Client: The target is holo-[acyl-carrier-protein] synthase.

Target sequence: MSGQLVSIGTDIIECVRIAQMIEKHGEIFLQRVFTPREIQYCSSRKAATQHYAGRWAAKEAVLKVLGTGWAKGIQWTDIEVINEVSGAPTLTMHGKAAEIARERGIREVMLSISHCRGYATAFASGIT

Starting binder: RDDEERFKSVRFEQDGIRYQAALELLPGNRLRVAVKRIGKNELKQYDVEIDSAEAFKRPVKSITLDGDIATVRFQ

In silico complex, binder last:
């Protein structure tokens, strides 16, 4: 049995905006927002942009669960989405984001991601 | 233009070393600036305060690095 649900977050993003950021800014945009493992996974997929957009939405949703916004010290890469062999996404938090989750008593953040050609969305919940 | 007004990237040179920087506008008139040397993968992050978010709407004029301090000037 999971603990008590204490926080939720959601985000939606147009995939074209992610595509435009990648085209305009290139490698430094990817490296700033995504971990090497995330880049490897997303770039290997058909519809790579949808997968990048899904992770962007996931990171924004998790940030809302933490309740801090992009406060000083939290990095985009502190929130890492890795796919299991089954294809299911899992969340790992690092650095300042992990520290803040512990300070707020959040033991687990559950994550769901969905995307299509036009949009990606994510939902996150914080569990004590 | 929300994504363009929030994120910028530029290339610059200092002391013969070429860099690329990504600038992200944050709430509270703050910038998060990530800098890498061209051809390297390691990023260094700087937190920079600016006078107002309106400055970020103008092109970046220059970036100067001094230890852990980055200075960003807008045109």
């Amino acid at each position: 049995m999971s603990g008590q649900l204490v926080s939720i977050g959601t985000d939606i993003i147009e995939c074209v905006r992610i595509a435009q950021m990648i085209e305009k800014h290139g490698e430094i945009f990817l490296q700033r927002v995504f971990t090497p493992r995330e880049i490897q996974y997303c770039s290997s997929r058909k519809a790579a942009t949808q997968h990048y957009a899904g992770r962007w939405a996931a990171k924004e949703a998790v940030l809302k669960v933490l309740g801090t916004g992009w406060a000083k010290g939290i990095q985009w890469t502190d929130i890492e989405v890795i796919n299991e062999v089954s294809g299911a996404p899992t969340l790992t938090m690092h650095g300042k984001a992990a520290e803040i989750a512990r300070e707020r008593g959040i033991r687990e953040v559950m994550l769901s991601i969905s995307h299509c050609r036009g949009y990606a969305t994510a939902f996150a919940s914080g569990i004590t | 233009r929300d994504d363009e007004e929030r994120f910028k990237s530029v290339r610059f040179e200092q002391d013969g070393i070429r860099y690329q920087a990504a600038l992200e506008l944050l709430p509270g008139n703050r910038l998060r600036v990530a800098v890498k040397r061209i051809g390297k993968n390691e990023l260094k992050q700087y937190d920079v305060e600016i006078d107002s978010a309106e400055a970020f709407k103008r092109p970046v004029k220059s970036i100067t690095l001094d230890g852990d301090i980055a200075t960003v000037r807008f045109q």

Consultant: All structures and binding changes discussed here are computed predictions, not laboratory measurements.

Client: With the starting binder as the template, what does K36Q in strand 3 do?

Consultant: It is predicted to weaken binding. Binder Lys36 forms a salt bridge with target Glu27, lies against Ile28 and hydrogen-bonds to Gln31. Glutamine lacks the charge for that salt bridge, a plausible cause, but this variant cannot be placed reliably on the target, so its contacts are unknown. Lys36 stays.

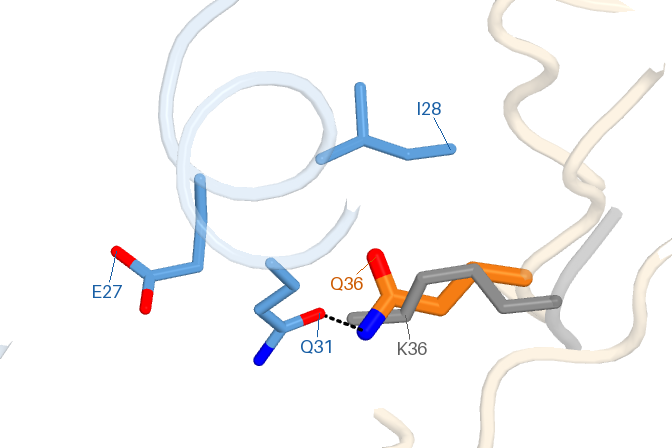
K36Q beside target Glu27, Ile28 and Gln31, with the old side chain gray, the new one orange and target residues blue. In every panel, a dashed line is a polar contact in that particular model; the discussion ignores those that don't recur across predictions.

Client: What about N41K, in a binder loop?

Consultant: It is predicted to be harmless, with no gain. Binder Asn41 hydrogen-bonds to target Gln31, which lysine only grazes, and binder Phe7 picks up contact with target Arg32. The hydrogen bond appears dispensable. The template is unchanged.

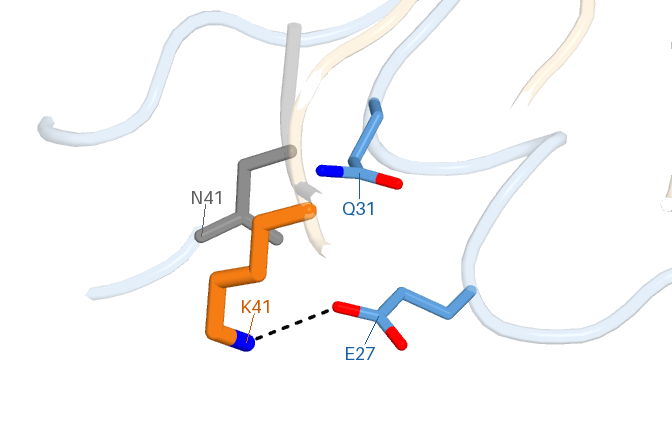
N41K with target Glu27 and Gln31.

Client: And the nearby loop replacement L43H?

Consultant: Predicted binding is weaker. Binder Leu43 rests against target Ile28 and Gln31. A flat, more polar histidine may suit that surface less well, though there is no dependable model of this complex to show it. The template keeps leucine.

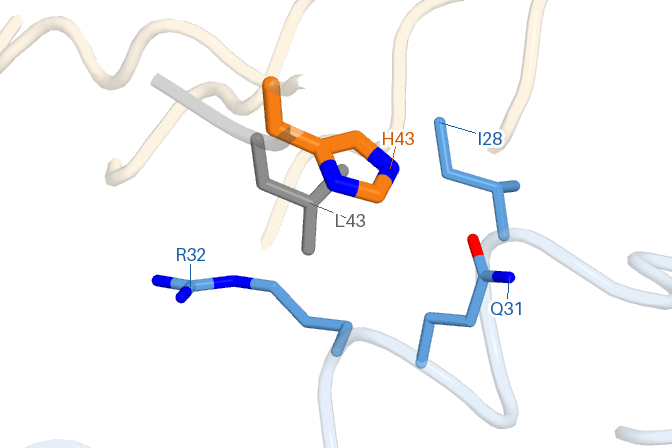
L43H near target Ile28, Gln31 and Arg32.

Client: How does R32A in the binder's strand 3 fare?

Consultant: It is predicted to bind more tightly. Binder Arg32 hydrogen-bonds to the backbone of target Ile74, but it also presses against the target's own Arg32, bringing positive charges together. Alanine gives up the hydrogen bond and hardly reaches the target arginine. Relief of repulsion probably outweighs the lost contacts. This variant becomes the template.

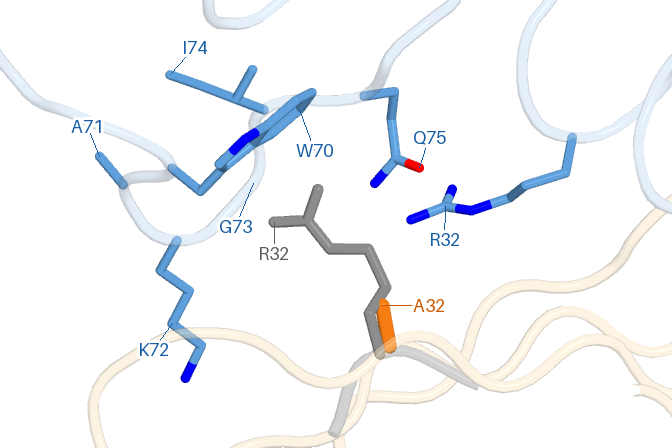
R32A with target Arg32 and the stretch from Trp70 to Gln75.

Client: Back in the loop, what happens with L43W?

Consultant: That replacement is predicted to be harmful. Tryptophan keeps leucine's contact with target Ile28 but loses Gln31. Salt bridges also disappear, between binder Glu24 and target Arg32 and between binder Lys36 and target Glu27, and that lysine leaves target Ile28. The bulky ring may disturb how the surrounding interface fits. Leu43 remains.

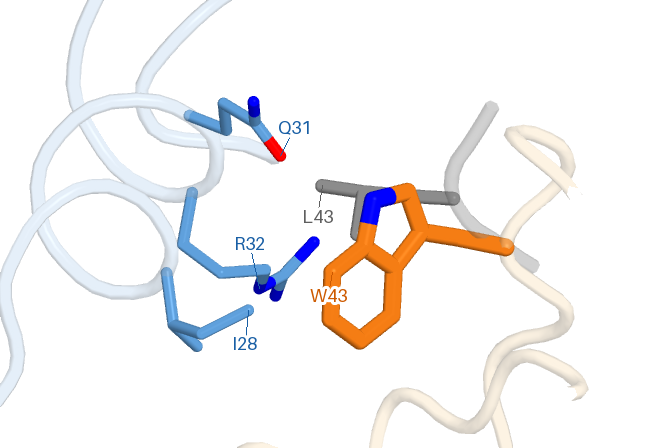
L43W alongside target Ile28, Gln31 and Arg32.

Client: What does E4F do in the binder's N-terminal loop?

Consultant: Predicted binding is about the same. Binder Glu4 has no consistent partner in this template, whereas phenylalanine lies against target Arg17 and Met21. However, binder Asp3 comes close to the similarly charged target Glu60, and binder Lys36 loses its hydrogen bond to target Gln31. These effects may cancel, and Glu4 is retained.

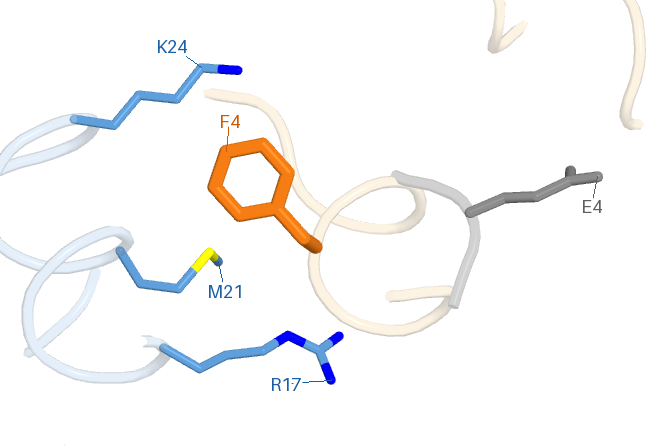
E4F near target Arg17, Met21 and Lys24, with the old binder overlaid on the new pose.

Client: How about L43V?

Consultant: It is predicted to be harmless. Valine keeps leucine's contact with target Gln31 but not Ile28, while binder Ala34 gains contact with target Arg32. Taken with histidine and tryptophan, this suggests that the loop position accepts aliphatic side chains more readily than rings. With no advantage to valine, the template stands.

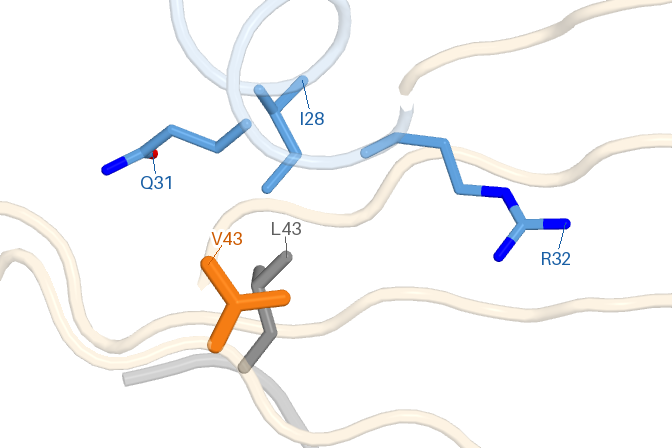
L43V with target Ile28, Gln31 and Arg32.

Client: And N41T?

Consultant: Predicted binding is essentially unchanged. Like lysine, threonine gives up asparagine's hydrogen bond and merely brushes target Gln31, again implying that this loop side chain contributes little. The binder keeps Asn41.

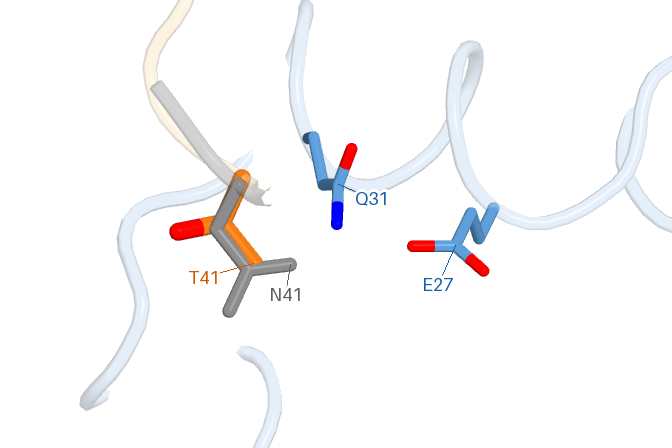
N41T beside target Glu27 and Gln31.

Client: What about D3I, in the N-terminal loop?

Consultant: It is predicted to strengthen binding greatly. Binder Asp3 makes only glancing contact with target Arg17, whereas isoleucine settles against Met21, Phe29 and Trp56 on the target's helices. Binder Glu4 also gains a salt bridge with target Arg17. The likely benefit is covering a hydrophobic patch, where a charged aspartate would be costly to bury. The template now carries R32A and D3I.

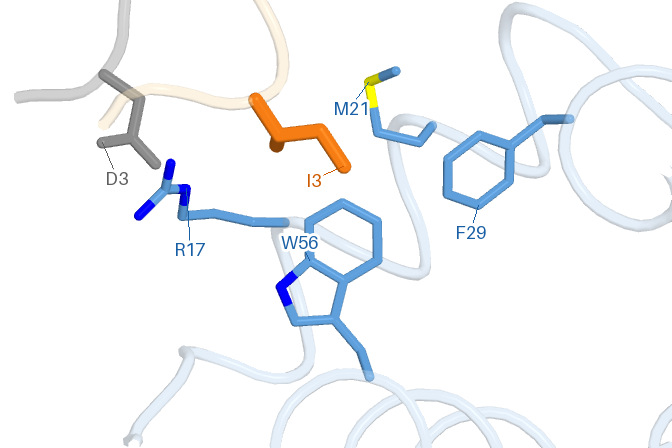
D3I among target Arg17, Met21, Phe29 and Trp56, with the old binder overlaid on the new pose.

Client: How does S9T in strand 1 compare?

Consultant: It is predicted to bind more weakly. Both serine and threonine touch and hydrogen-bond to target His25, and threonine adds contact with Ile28, so the local contacts do not explain the decline. Elsewhere, binder Gln45 loses its hydrogen bond to target Arg32, perhaps reflecting a small shift in fit. Ser9 stays.

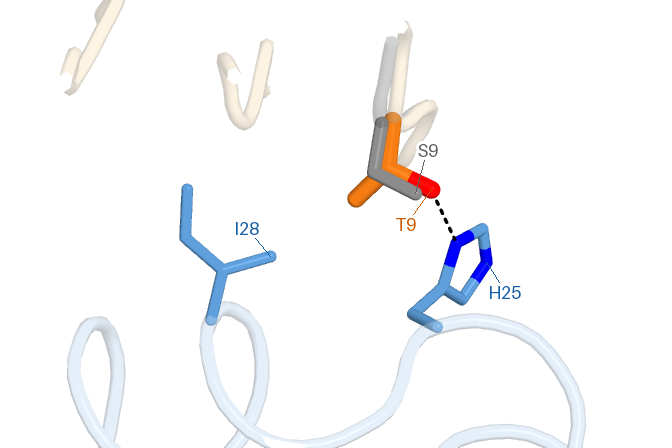
S9T with target His25 and Ile28.

Client: And F7L, on the same strand?

Consultant: Predicted binding is much weaker. Binder Phe7 spans target Met21, His25, Phe29 and Arg32. Leucine reaches all but Arg32, which also loses its hydrogen bond with binder Gln45. Being hydrophobic seems insufficient here, and the broad aromatic ring probably fills the space better. The template retains Phe7.

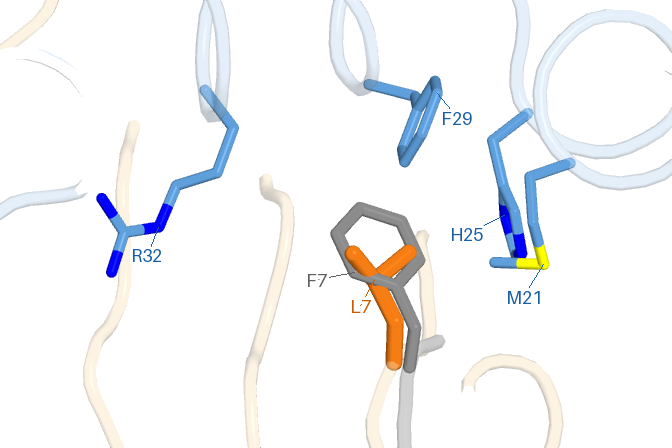
F7L among target Met21, His25, Phe29 and Arg32.

Client: What does E24N in strand 2 do?

Consultant: It is predicted to be very harmful. Binder Glu24 forms a salt bridge with target Arg32 and both touches and hydrogen-bonds to Trp76. The shorter, neutral asparagine still contacts and hydrogen-bonds to that arginine, but loses the charge pairing and Trp76, which probably accounts for much of the decline. Binder Gln45 also loses its hydrogen bond to target Arg32 and its contact with Gln75. A salt bridge gained between binder Arg6 and target Glu60 does not compensate, so Glu24 remains.

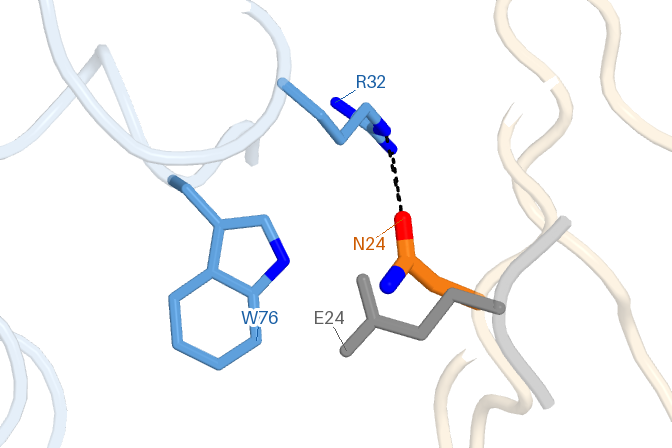
E24N beside target Arg32 and Trp76.

Client: What about E4D in the N-terminal loop?

Consultant: It is predicted to be harmless. In this template, binder Glu4 pairs with target Arg17 and lies against Met21, while the shorter aspartate only skims Met21. That salt bridge apparently adds little, as is common for exposed charge pairs. The replacement is not carried forward.

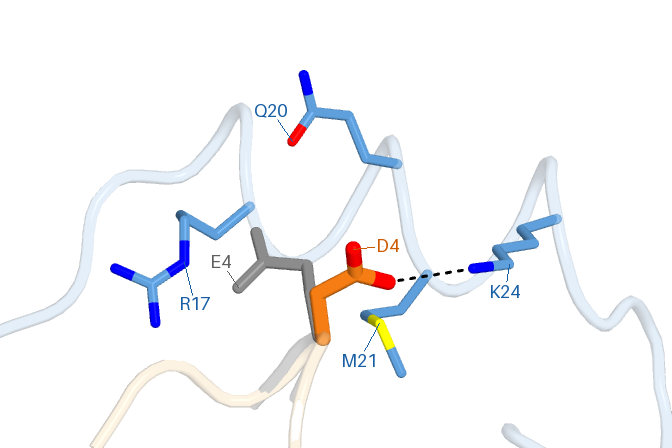
E4D with target Arg17, Gln20, Met21 and Lys24.

Client: And D2L, in the same loop?

Consultant: Predicted binding stays about level. Aspartate and leucine alike scarcely reach target Arg17, so the added hydrophobic side chain seems to have nothing to cover. The binder keeps Asp2.

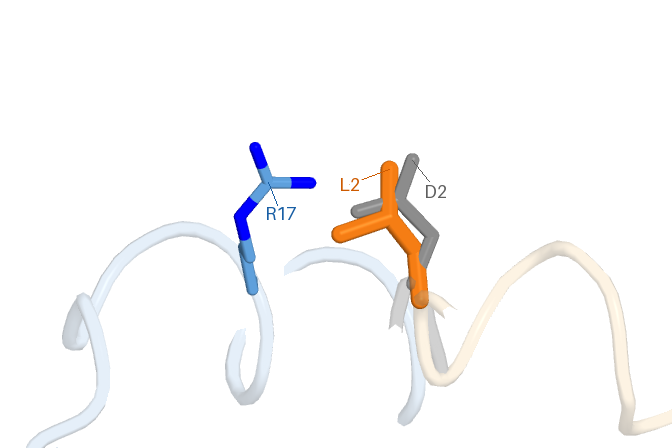
D2L near target Arg17.

Client: How does E24W fare?

Consultant: It is predicted to weaken binding. Tryptophan spreads across target Phe29, Arg32, Val33, Trp56 and Trp76, but forfeits glutamate's salt bridge and hydrogen bond. Binder Arg6, Arg30 and Ala34 gain contacts with target Glu60, Lys72 and Arg32 respectively, while binder Gln45 leaves target Gln75. The added packing may explain why the penalty is smaller than with asparagine, yet matched polar interactions appear to be worth more. Glu24 stays.

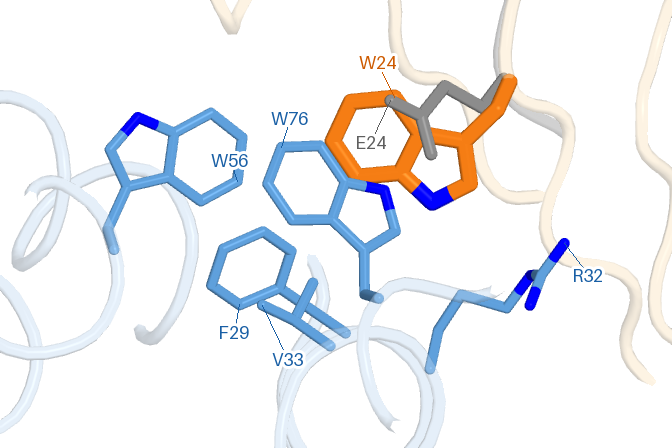
E24W among target Phe29, Arg32, Val33, Trp56 and Trp76.

Client: What happens with A22Y in strand 2?

Consultant: This variant is predicted to bind far more weakly. Binder Ala22 touches only target Ile28, and tyrosine extends that to His25, Phe29 and Arg32. Binder Arg6, Phe7 and Gln20 gain contacts with target Glu60, Trp56 and the His25 backbone respectively. But binder Phe7 loses target His25 and Phe29, and binder Leu26 loses target Trp70. Tyrosine seems to crowd the phenylalanine out of its place. The template is unchanged.

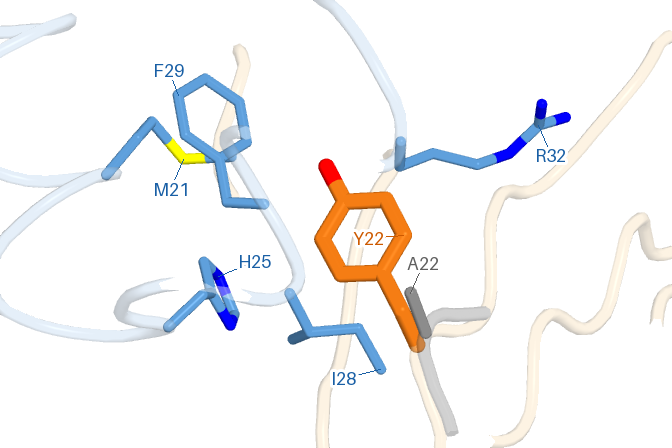
A22Y with target Met21, His25, Ile28, Phe29 and Arg32.

Client: What happens with A22L?

Consultant: It is predicted to be helpful. Where alanine meets only target Ile28, leucine also reaches His25, Phe29 and Arg32, just as tyrosine does. Here, though, binder Phe7 keeps target His25 and Phe29 while adding Trp56. Binder Arg6 pairs with target Glu60 and the backbone of binder Asn41 hydrogen-bonds to target Gln31, although binder Gln45 loses contact with target Gln75. Leucine apparently fills the gap without displacing its neighbor, and it joins the template.

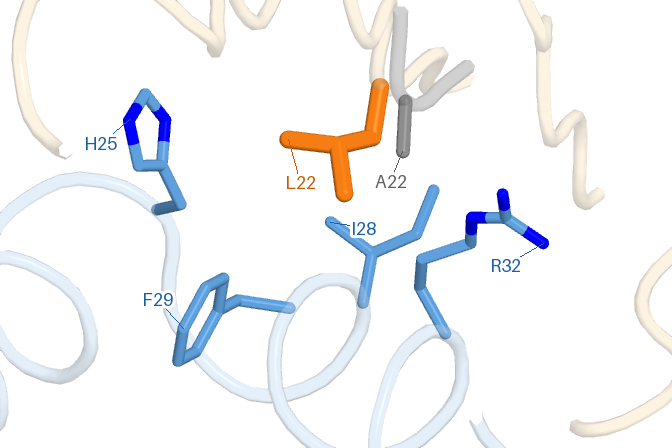
A22L with target His25, Ile28, Phe29 and Arg32.

Client: Which design ranks best overall?

Consultant: The one combining D3I, A22L and R32A, which is predicted to bind much more tightly than the starting binder, with a confidently modelled interface.

Its sequence: RDIEERFKSVRFEQDGIRYQALLELLPGNRLAVAVKRIGKNELKQYDVEIDSAEAFKRPVKSITLDGDIATVRFQ

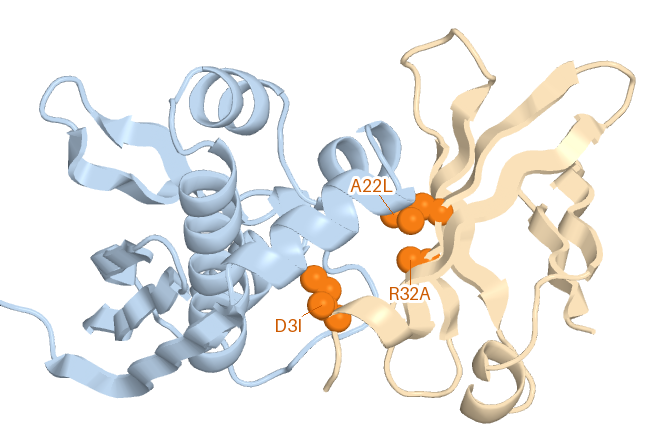
The whole final complex, with the target pale blue, the binder pale orange and the side chains changed by D3I, A22L and R32A as orange spheres.

Client: So what does this target want from a binder?

Consultant: The predictions favor well-fitted hydrophobic side chains over the target's helical surface around Met21, His25, Ile28, Phe29 and Trp56. On the binder, that means isoleucine at position 3, phenylalanine at 7 and leucine at 22, with a small serine at 9 and leucine or valine at 43.

They also favor complementary charges: binder Glu24 facing target Arg32 and Trp76, binder Lys36 facing target Glu27, and a small neutral residue at binder position 32. Binder positions 2, 4 and 41 tolerate the replacements examined without benefiting.

They disfavor a positive charge beside target Arg32, removal of the charges at binder positions 24 and 36, leucine at 7, threonine at 9, and rings at 22 or 43. Extra contact appears to help only when the important interactions around it survive.